Engineer: The target is a carboxypeptidase regulatory-like domain-containing protein from Burkholderia: MQQQRVSKYVLAVALAVGLVGAAYAQSDAGLPDVQQQGSVGYVSGGVGLDESTAFQRASHHWPLSLRFTGKGGEFLSGVHVSIVGHGGDEVLKADTRGPYMLVRLAPGSYKITATYNDKTQTRSVSVPAKGGAKAAFSWGG

The starting minibinder is: LLIYVRITIKGEVYEFYFENLEDALEFERDFIKDMPPEEREEVRRQFLEAMREYLRRLAAAAQ

The two are predicted to dock like this:
Amino acid sequence: MQQQRVSKYVLAVALAVGLVGAAYAQSDAGLPDVQQQGSVGYVSGGVGLDESTAFQRASHHWPLSLRFTGKGGEFLSGVHVSIVGHGGDEVLKADTRGPYMLVRLAPGSYKITATYNDKTQTRSVSVPAKGGAKAAFSWGG
Amino acid sequence: LLIYVRITIKGEVYEFYFENLEDALEFERDFIKDMPPEEREEVRRQFLEAMREYLRRLAAAAQ
């Protein structure tokens, strides 16, 4: 055991699905219930101080952390999110319930499409096997 | 103290975090393995810059 974070990835990798992410429930305290779409676990929220704090804390333990803001940096909700893997298969399609979305998915390359008020943005992300990726989407203007 | 890496390549912005340098370097090797040489060099430069920034912050926190 050479790294403190190996246990998080080893547990996730050893169980090979987002279903086994429950081993990290301690660091996910205060989050809404994690939802499943196929093998992908996800949760969205962050409305209010306590829940926002919980999402910020948990983002350091999830493979993918998304944040959605509008004009002047306001926190958004109701963003339509689609995540597509390298082979073109959709791995997640969900609406946000606050400015944060955390996604538990396999390491690899993905394209994330986010739509708010009919304005669509697409970002490429690469999810590492250890650590995580972050992406921020902003609708200004 | 997390290692925070933000790189831009071909107009795409990528952001990562890692718990230690070993994880960051391991990911860098995998991330660039299929890139053309000039893109690999640019990504390596940006990763190195981020790791230098991390080390500067570690040194400052130790004082």

Analyst: All structures and outcomes here are computed predictions about the interface, not measurements.

Engineer: The first trial changes the binder's Tyr17 to Leu. On the target, the tyrosine hydrogen-bonds to the backbones of Ser59 and Trp62, lies against His60, Gly131, Gly132 and Lys134, and pairs backbones with Gly132. What happens?

Analyst: Computed binding goes down sharply, with no reliable placement for the binder. Leucine has neither a ring nor a hydroxyl, and either loss could matter.

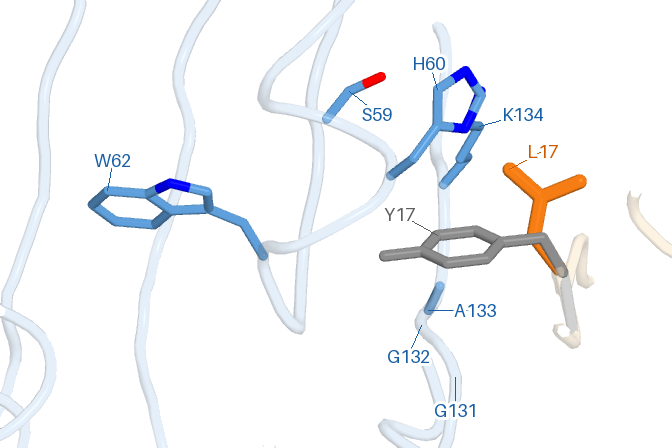
Tyr17 (gray) to Leu (orange), overlaid on the earlier pose, with target residues including Ser59, His60 and Trp62 in blue. These views use one predicted model apiece and draw its polar contacts as dashes; only those that persist from model to model count as bonds in the text.

Engineer: What about Tyr14 to Arg? This tyrosine, on the binder's second strand, rests on the target's Ser124 and Val125.

Analyst: That is computed to be unfavorable, and the binding position becomes uncertain. A flexible, charged side chain probably covers this patch less well than a ring.

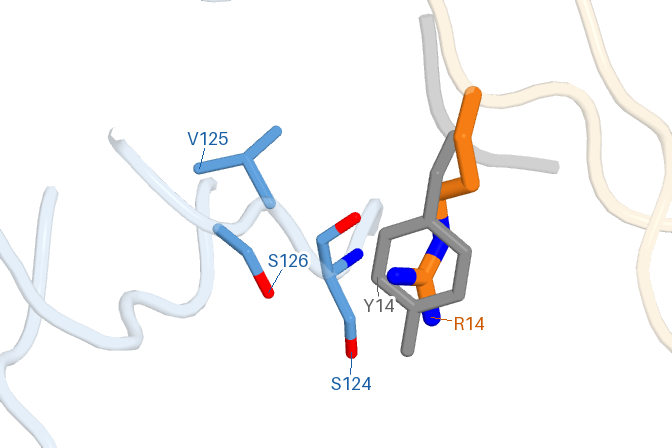
Tyr14 to Arg, beside target Ser124, Val125 and Ser126.

Engineer: And Tyr17 to Met, where the tyrosine spans the target's His60 and Gly132?

Analyst: It is predicted to be very harmful. No dependable complex emerges, which suggests that a flexible hydrophobic chain cannot stand in for the ring.

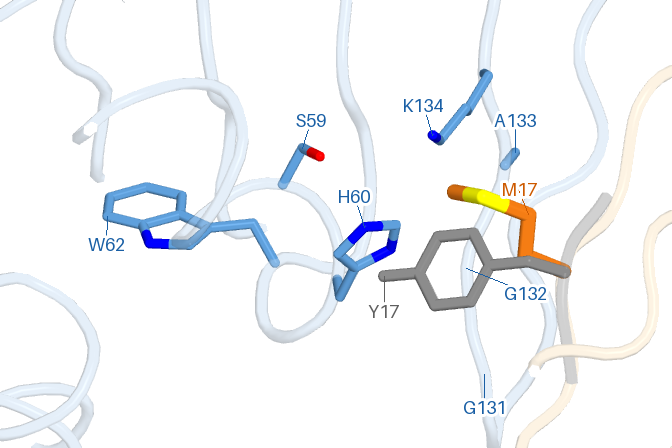
Tyr17 to Met, overlaid on the earlier pose near target Ser59, His60 and Gly132.

Engineer: Next is Glu15 to Met. The glutamate touches the target's Lys134, and their backbones hydrogen-bond.

Analyst: This is expected to reduce affinity, and the pose is doubtful. Methionine could make the same backbone bond, so losing the negative charge beside the lysine may be the cause.

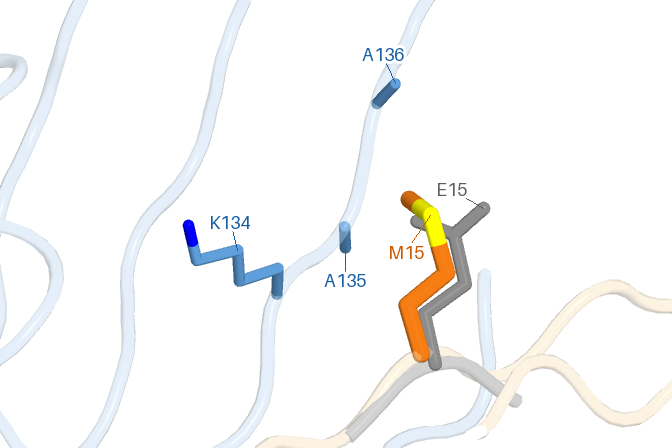
Glu15 to Met, with target Lys134, Ala135 and Ala136.

Engineer: In the binder's first helix, Glu26 forms a salt bridge with the target's Lys130. How does Glu26 to Arg fare?

Analyst: Computed binding falls steeply, without a trustworthy pose. Reversing the charge presumably turns attraction into repulsion.

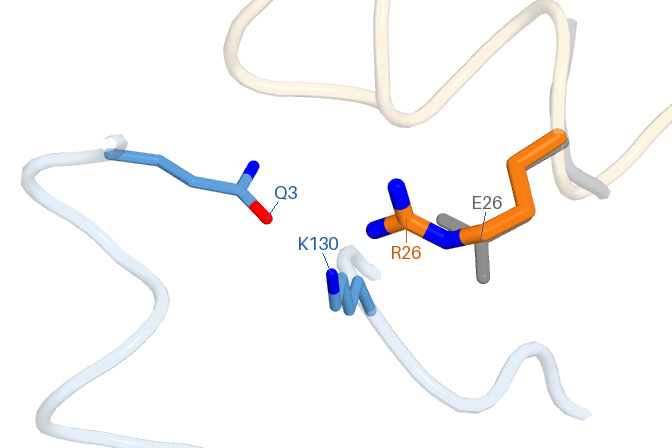
Glu26 to Arg, overlaid on the earlier pose with target Gln3 and Lys130.

Engineer: Take Tyr17 to Ile, replacing the side chain that bonds to the target's Ser59 and Trp62.

Analyst: It is computed to be strongly unfavorable, and the binder finds no convincing position. Like leucine and methionine, isoleucine offers no flat face, which this site may need.

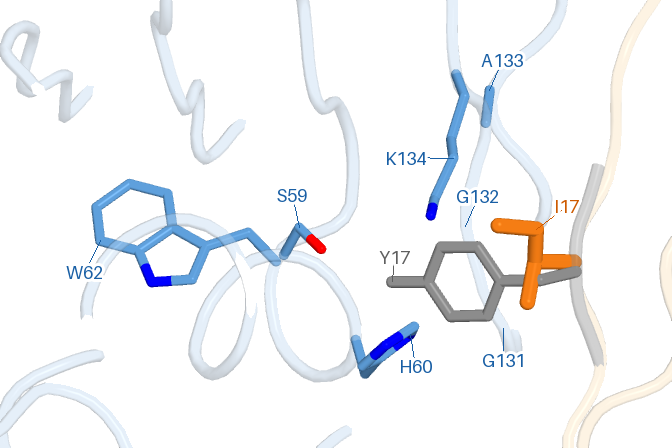
Tyr17 to Ile, overlaid on the earlier pose near target Ser59, His60 and Trp62.

Engineer: What of Tyr17 to Trp, at that same spot against the target's His60, Gly131 and Gly132?

Analyst: This is expected to enhance affinity greatly, and it becomes the baseline. Tryptophan keeps those contacts and the bonds to Ser59 and Gly132, and adds His61, though the Trp62 bond and Lys134 contact drop out here. Its broad ring likely suits the backbone that glycines leave exposed, and it can still donate a hydrogen bond.

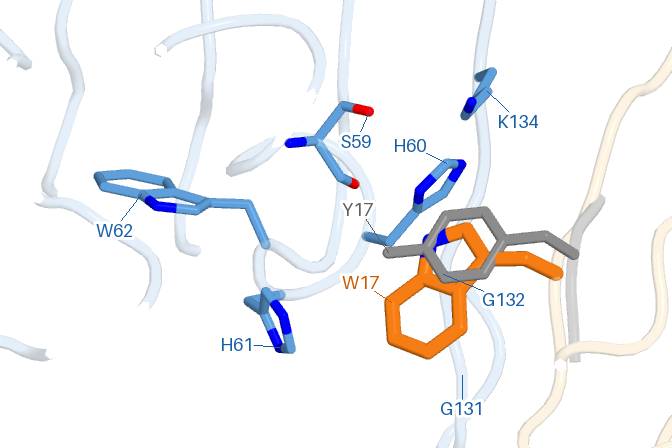
Tyr17 to Trp, among target Ser59, His60, His61, Gly131 and Gly132.

Engineer: On that baseline, what does Tyr14 to Arg do to the contact with the target's Ser124 and Val125?

Analyst: Computed binding goes down again. Arginine touches Ser124 and hydrogen-bonds to its backbone, but leaves Val125. The new bond apparently cannot repay the lost hydrophobic contact.

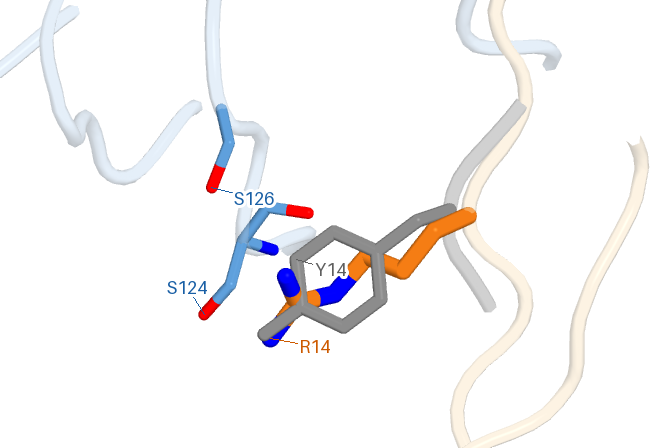
Tyr14 to Arg by target Ser124 and Ser126, with the old binder overlaid on the new pose.

Engineer: The binder's Phe18 sits against the target's Pro128. What about Phe18 to Asn?

Analyst: The replacement is predicted to be severely harmful, leaving the pose unresolved. Aromatic rings stack well on proline, and a small polar amide probably cannot supply that contact.

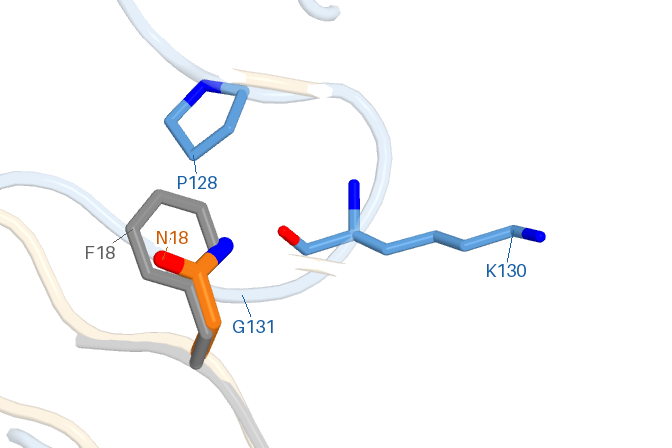
Phe18 to Asn, overlaid on the earlier pose near target Pro128, Lys130 and Gly131.

Engineer: Now Ile9 to His together with Tyr14 to Phe. Ile9, on the first strand, has no consistent target contact, while Tyr14 covers the target's Ser124 and Val125.

Analyst: The pair is computed to be favorable, and both join the baseline. His9 makes no lasting contact either, and Phe14 keeps the tyrosine's partners. The binder's Glu12 gains a hydrogen bond to Ser124, and its Val13 a backbone bond to the target's Arg123. The strand may sit more snugly, but neither replacement can be credited alone.

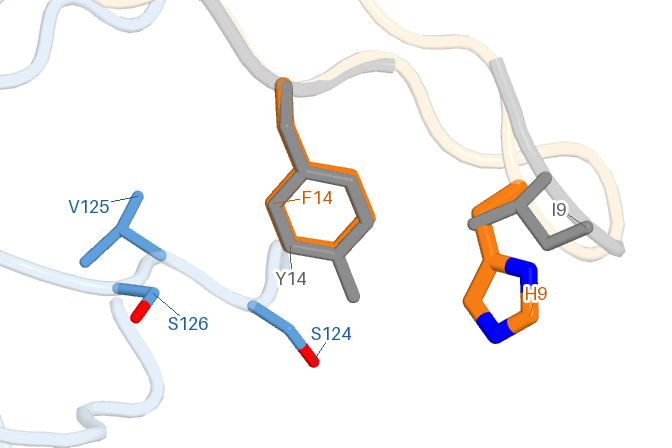
Ile9 to His and Tyr14 to Phe, with target Ser124, Val125 and Ser126 and the old binder overlaid on the new pose.

Engineer: How about Glu15 to Asp, shortening the acid beside the target's Lys134?

Analyst: It is predicted to be harmless but no improvement, so Glu15 stays. The contact and backbone bond both persist. Given the methionine result, charge seems to matter more than length.

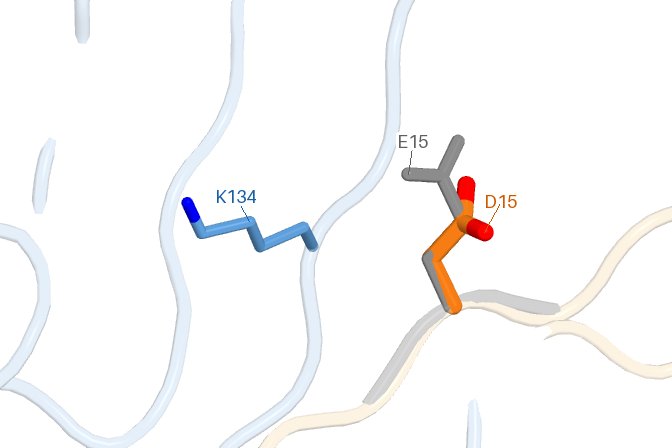
Glu15 to Asp, beside target Lys134.

Engineer: And Trp17 to Phe? In this baseline, tryptophan touches the target's His60, Gly131, Gly132 and Lys134, and pairs backbones with Gly132.

Analyst: That is expected to reduce affinity. Phenylalanine keeps these contacts, but the binder's Tyr4 leaves His60 and the bridge from Glu26 to Lys130 disappears. The smaller ring may seat the binder less firmly.

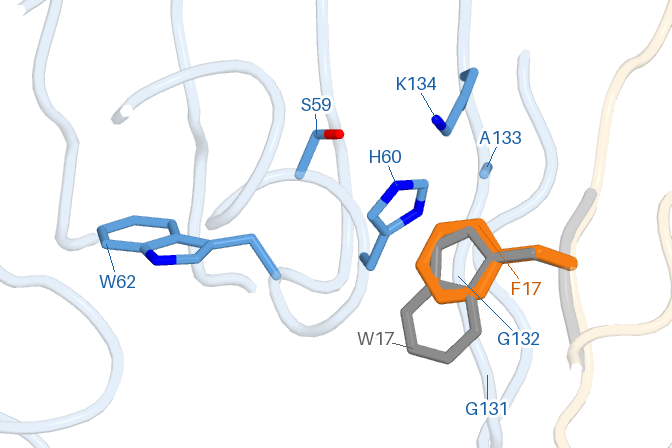
Trp17 to Phe, among target His60, Gly131, Gly132 and Lys134.

Engineer: Consider Tyr4 to Glu with Phe18 to Met. Tyr4 leans on the target's His60, and Phe18 on its Pro128.

Analyst: Together they are computed to be unfavorable. Glu4 only grazes His60, while Met18 still meets Pro128. The binder's Asp23 gains a salt bridge to Lys130, but Glu12 loses a bond to Ser124. Losing either ring could be responsible.

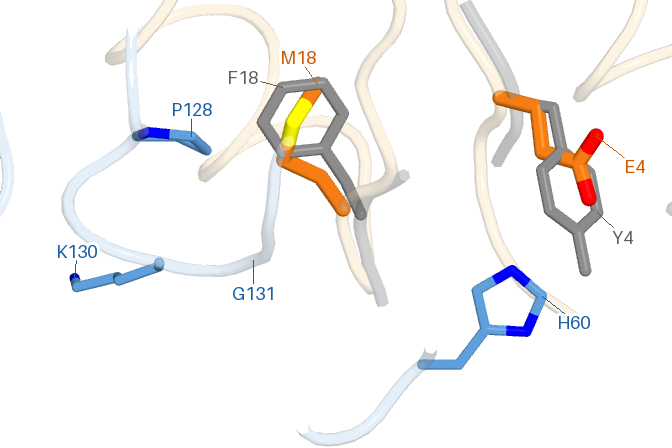
Tyr4 to Glu and Phe18 to Met, with target His60, Pro128 and Lys130.

Engineer: What does Phe16 to Trp do? The phenylalanine currently contacts the target's Ser126 and Ala133.

Analyst: Computed binding goes up, making this the new baseline. Trp16 keeps Ala133, reaches Pro128 and hydrogen-bonds to the backbone of Ser126. The likely advantage is a larger ring that also carries a donor.

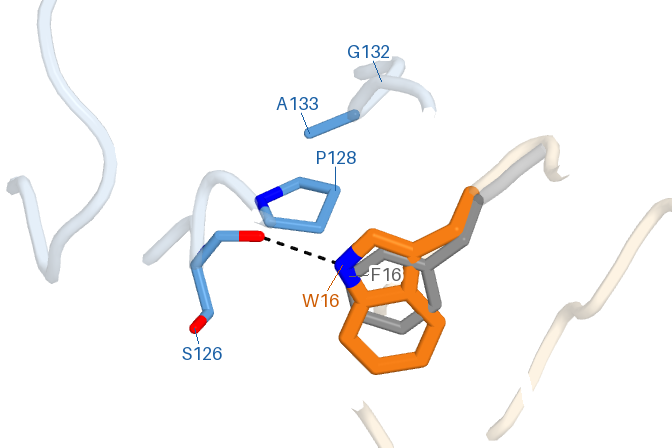
Phe16 to Trp, near target Ser126, Pro128 and Ala133.

Engineer: The binder's Glu12 hydrogen-bonds to both the side chain and the backbone of the target's Ser124. What about Glu12 to Lys?

Analyst: A large drop in affinity is expected. Lysine makes neither bond and merely brushes Ser124. It cannot accept hydrogen bonds as a carboxylate does, and the target's nearby Arg123 may repel it.

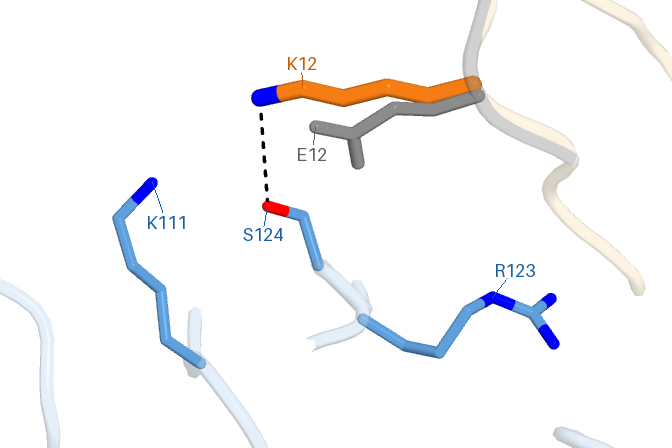
Glu12 to Lys, with target Lys111, Arg123 and Ser124.

Engineer: With Trp16 in place, how does Glu15 to Asp fare against the target's Lys134?

Analyst: Computed binding is again essentially unchanged, and the baseline keeps glutamate. Aspartate preserves the contact and backbone bond, so either acid appears to serve.

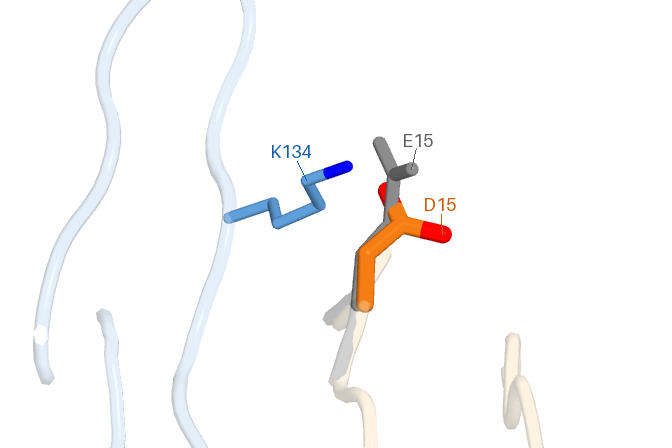
Glu15 to Asp, next to target Lys134.

Engineer: And Glu12 to Trp, replacing the residue that bonds twice to the target's Ser124?

Analyst: It is predicted to be very harmful. Tryptophan lies against the target's Arg123 and Ser124 but forms neither bond, and the binder's Phe14 loses Val125. As with lysine, the missing acceptor is a plausible cause.

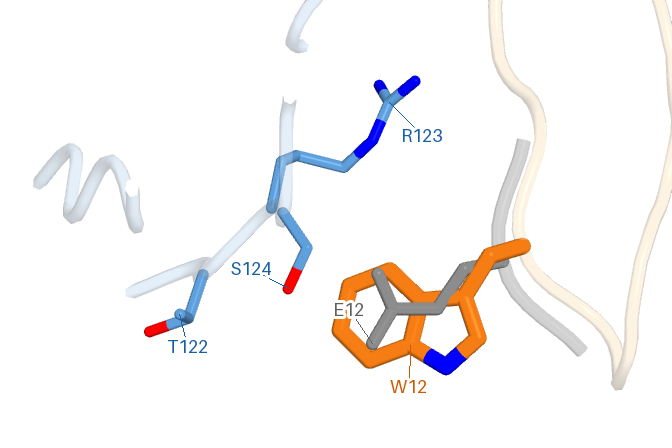
Glu12 to Trp, by target Thr122, Arg123 and Ser124.

Engineer: Which design comes out best?

Analyst: The one carrying Ile9 to His, Tyr14 to Phe, Phe16 to Trp and Tyr17 to Trp. Its interface is confidently modelled, and its predicted binding is far better than the start's. Its sequence is: LLIYVRITHKGEVFEWWFENLEDALEFERDFIKDMPPEEREEVRRQFLEAMREYLRRLAAAAQ

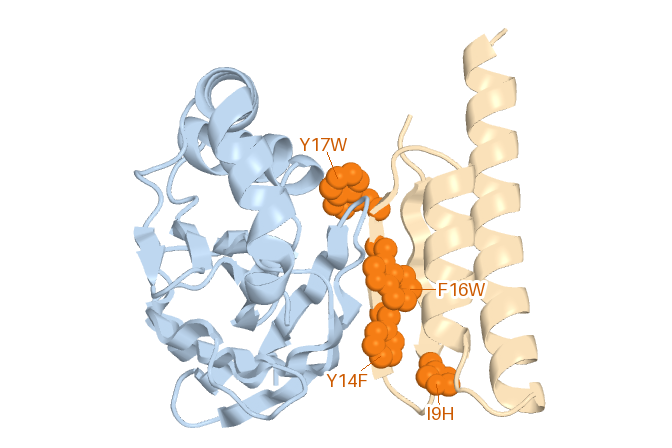
The final complex, with the target pale blue, the binder pale orange and the changed side chains as orange spheres.

Engineer: What does this target want from a binder?

Analyst: The predictions favor a strand whose positions 15 and 17 pair backbones with the target's Lys134 and Gly132, lined with aromatic side chains. Tryptophan does best at binder position 17, against His60 and the glycines, and beats phenylalanine at 16, where it bonds to Ser126. Rings also suit 14, over Val125, and 18, on Pro128, and possibly 4, on His60.

They also favor acids around that core: glutamate at 12 for Ser124, glutamate or aspartate at 15 beside Lys134, and glutamate at 26 for Lys130. They argue against aliphatic side chains at 17, asparagine at 18, methionine at 15, tryptophan at 12, and positive charge at 12, 14 or 26.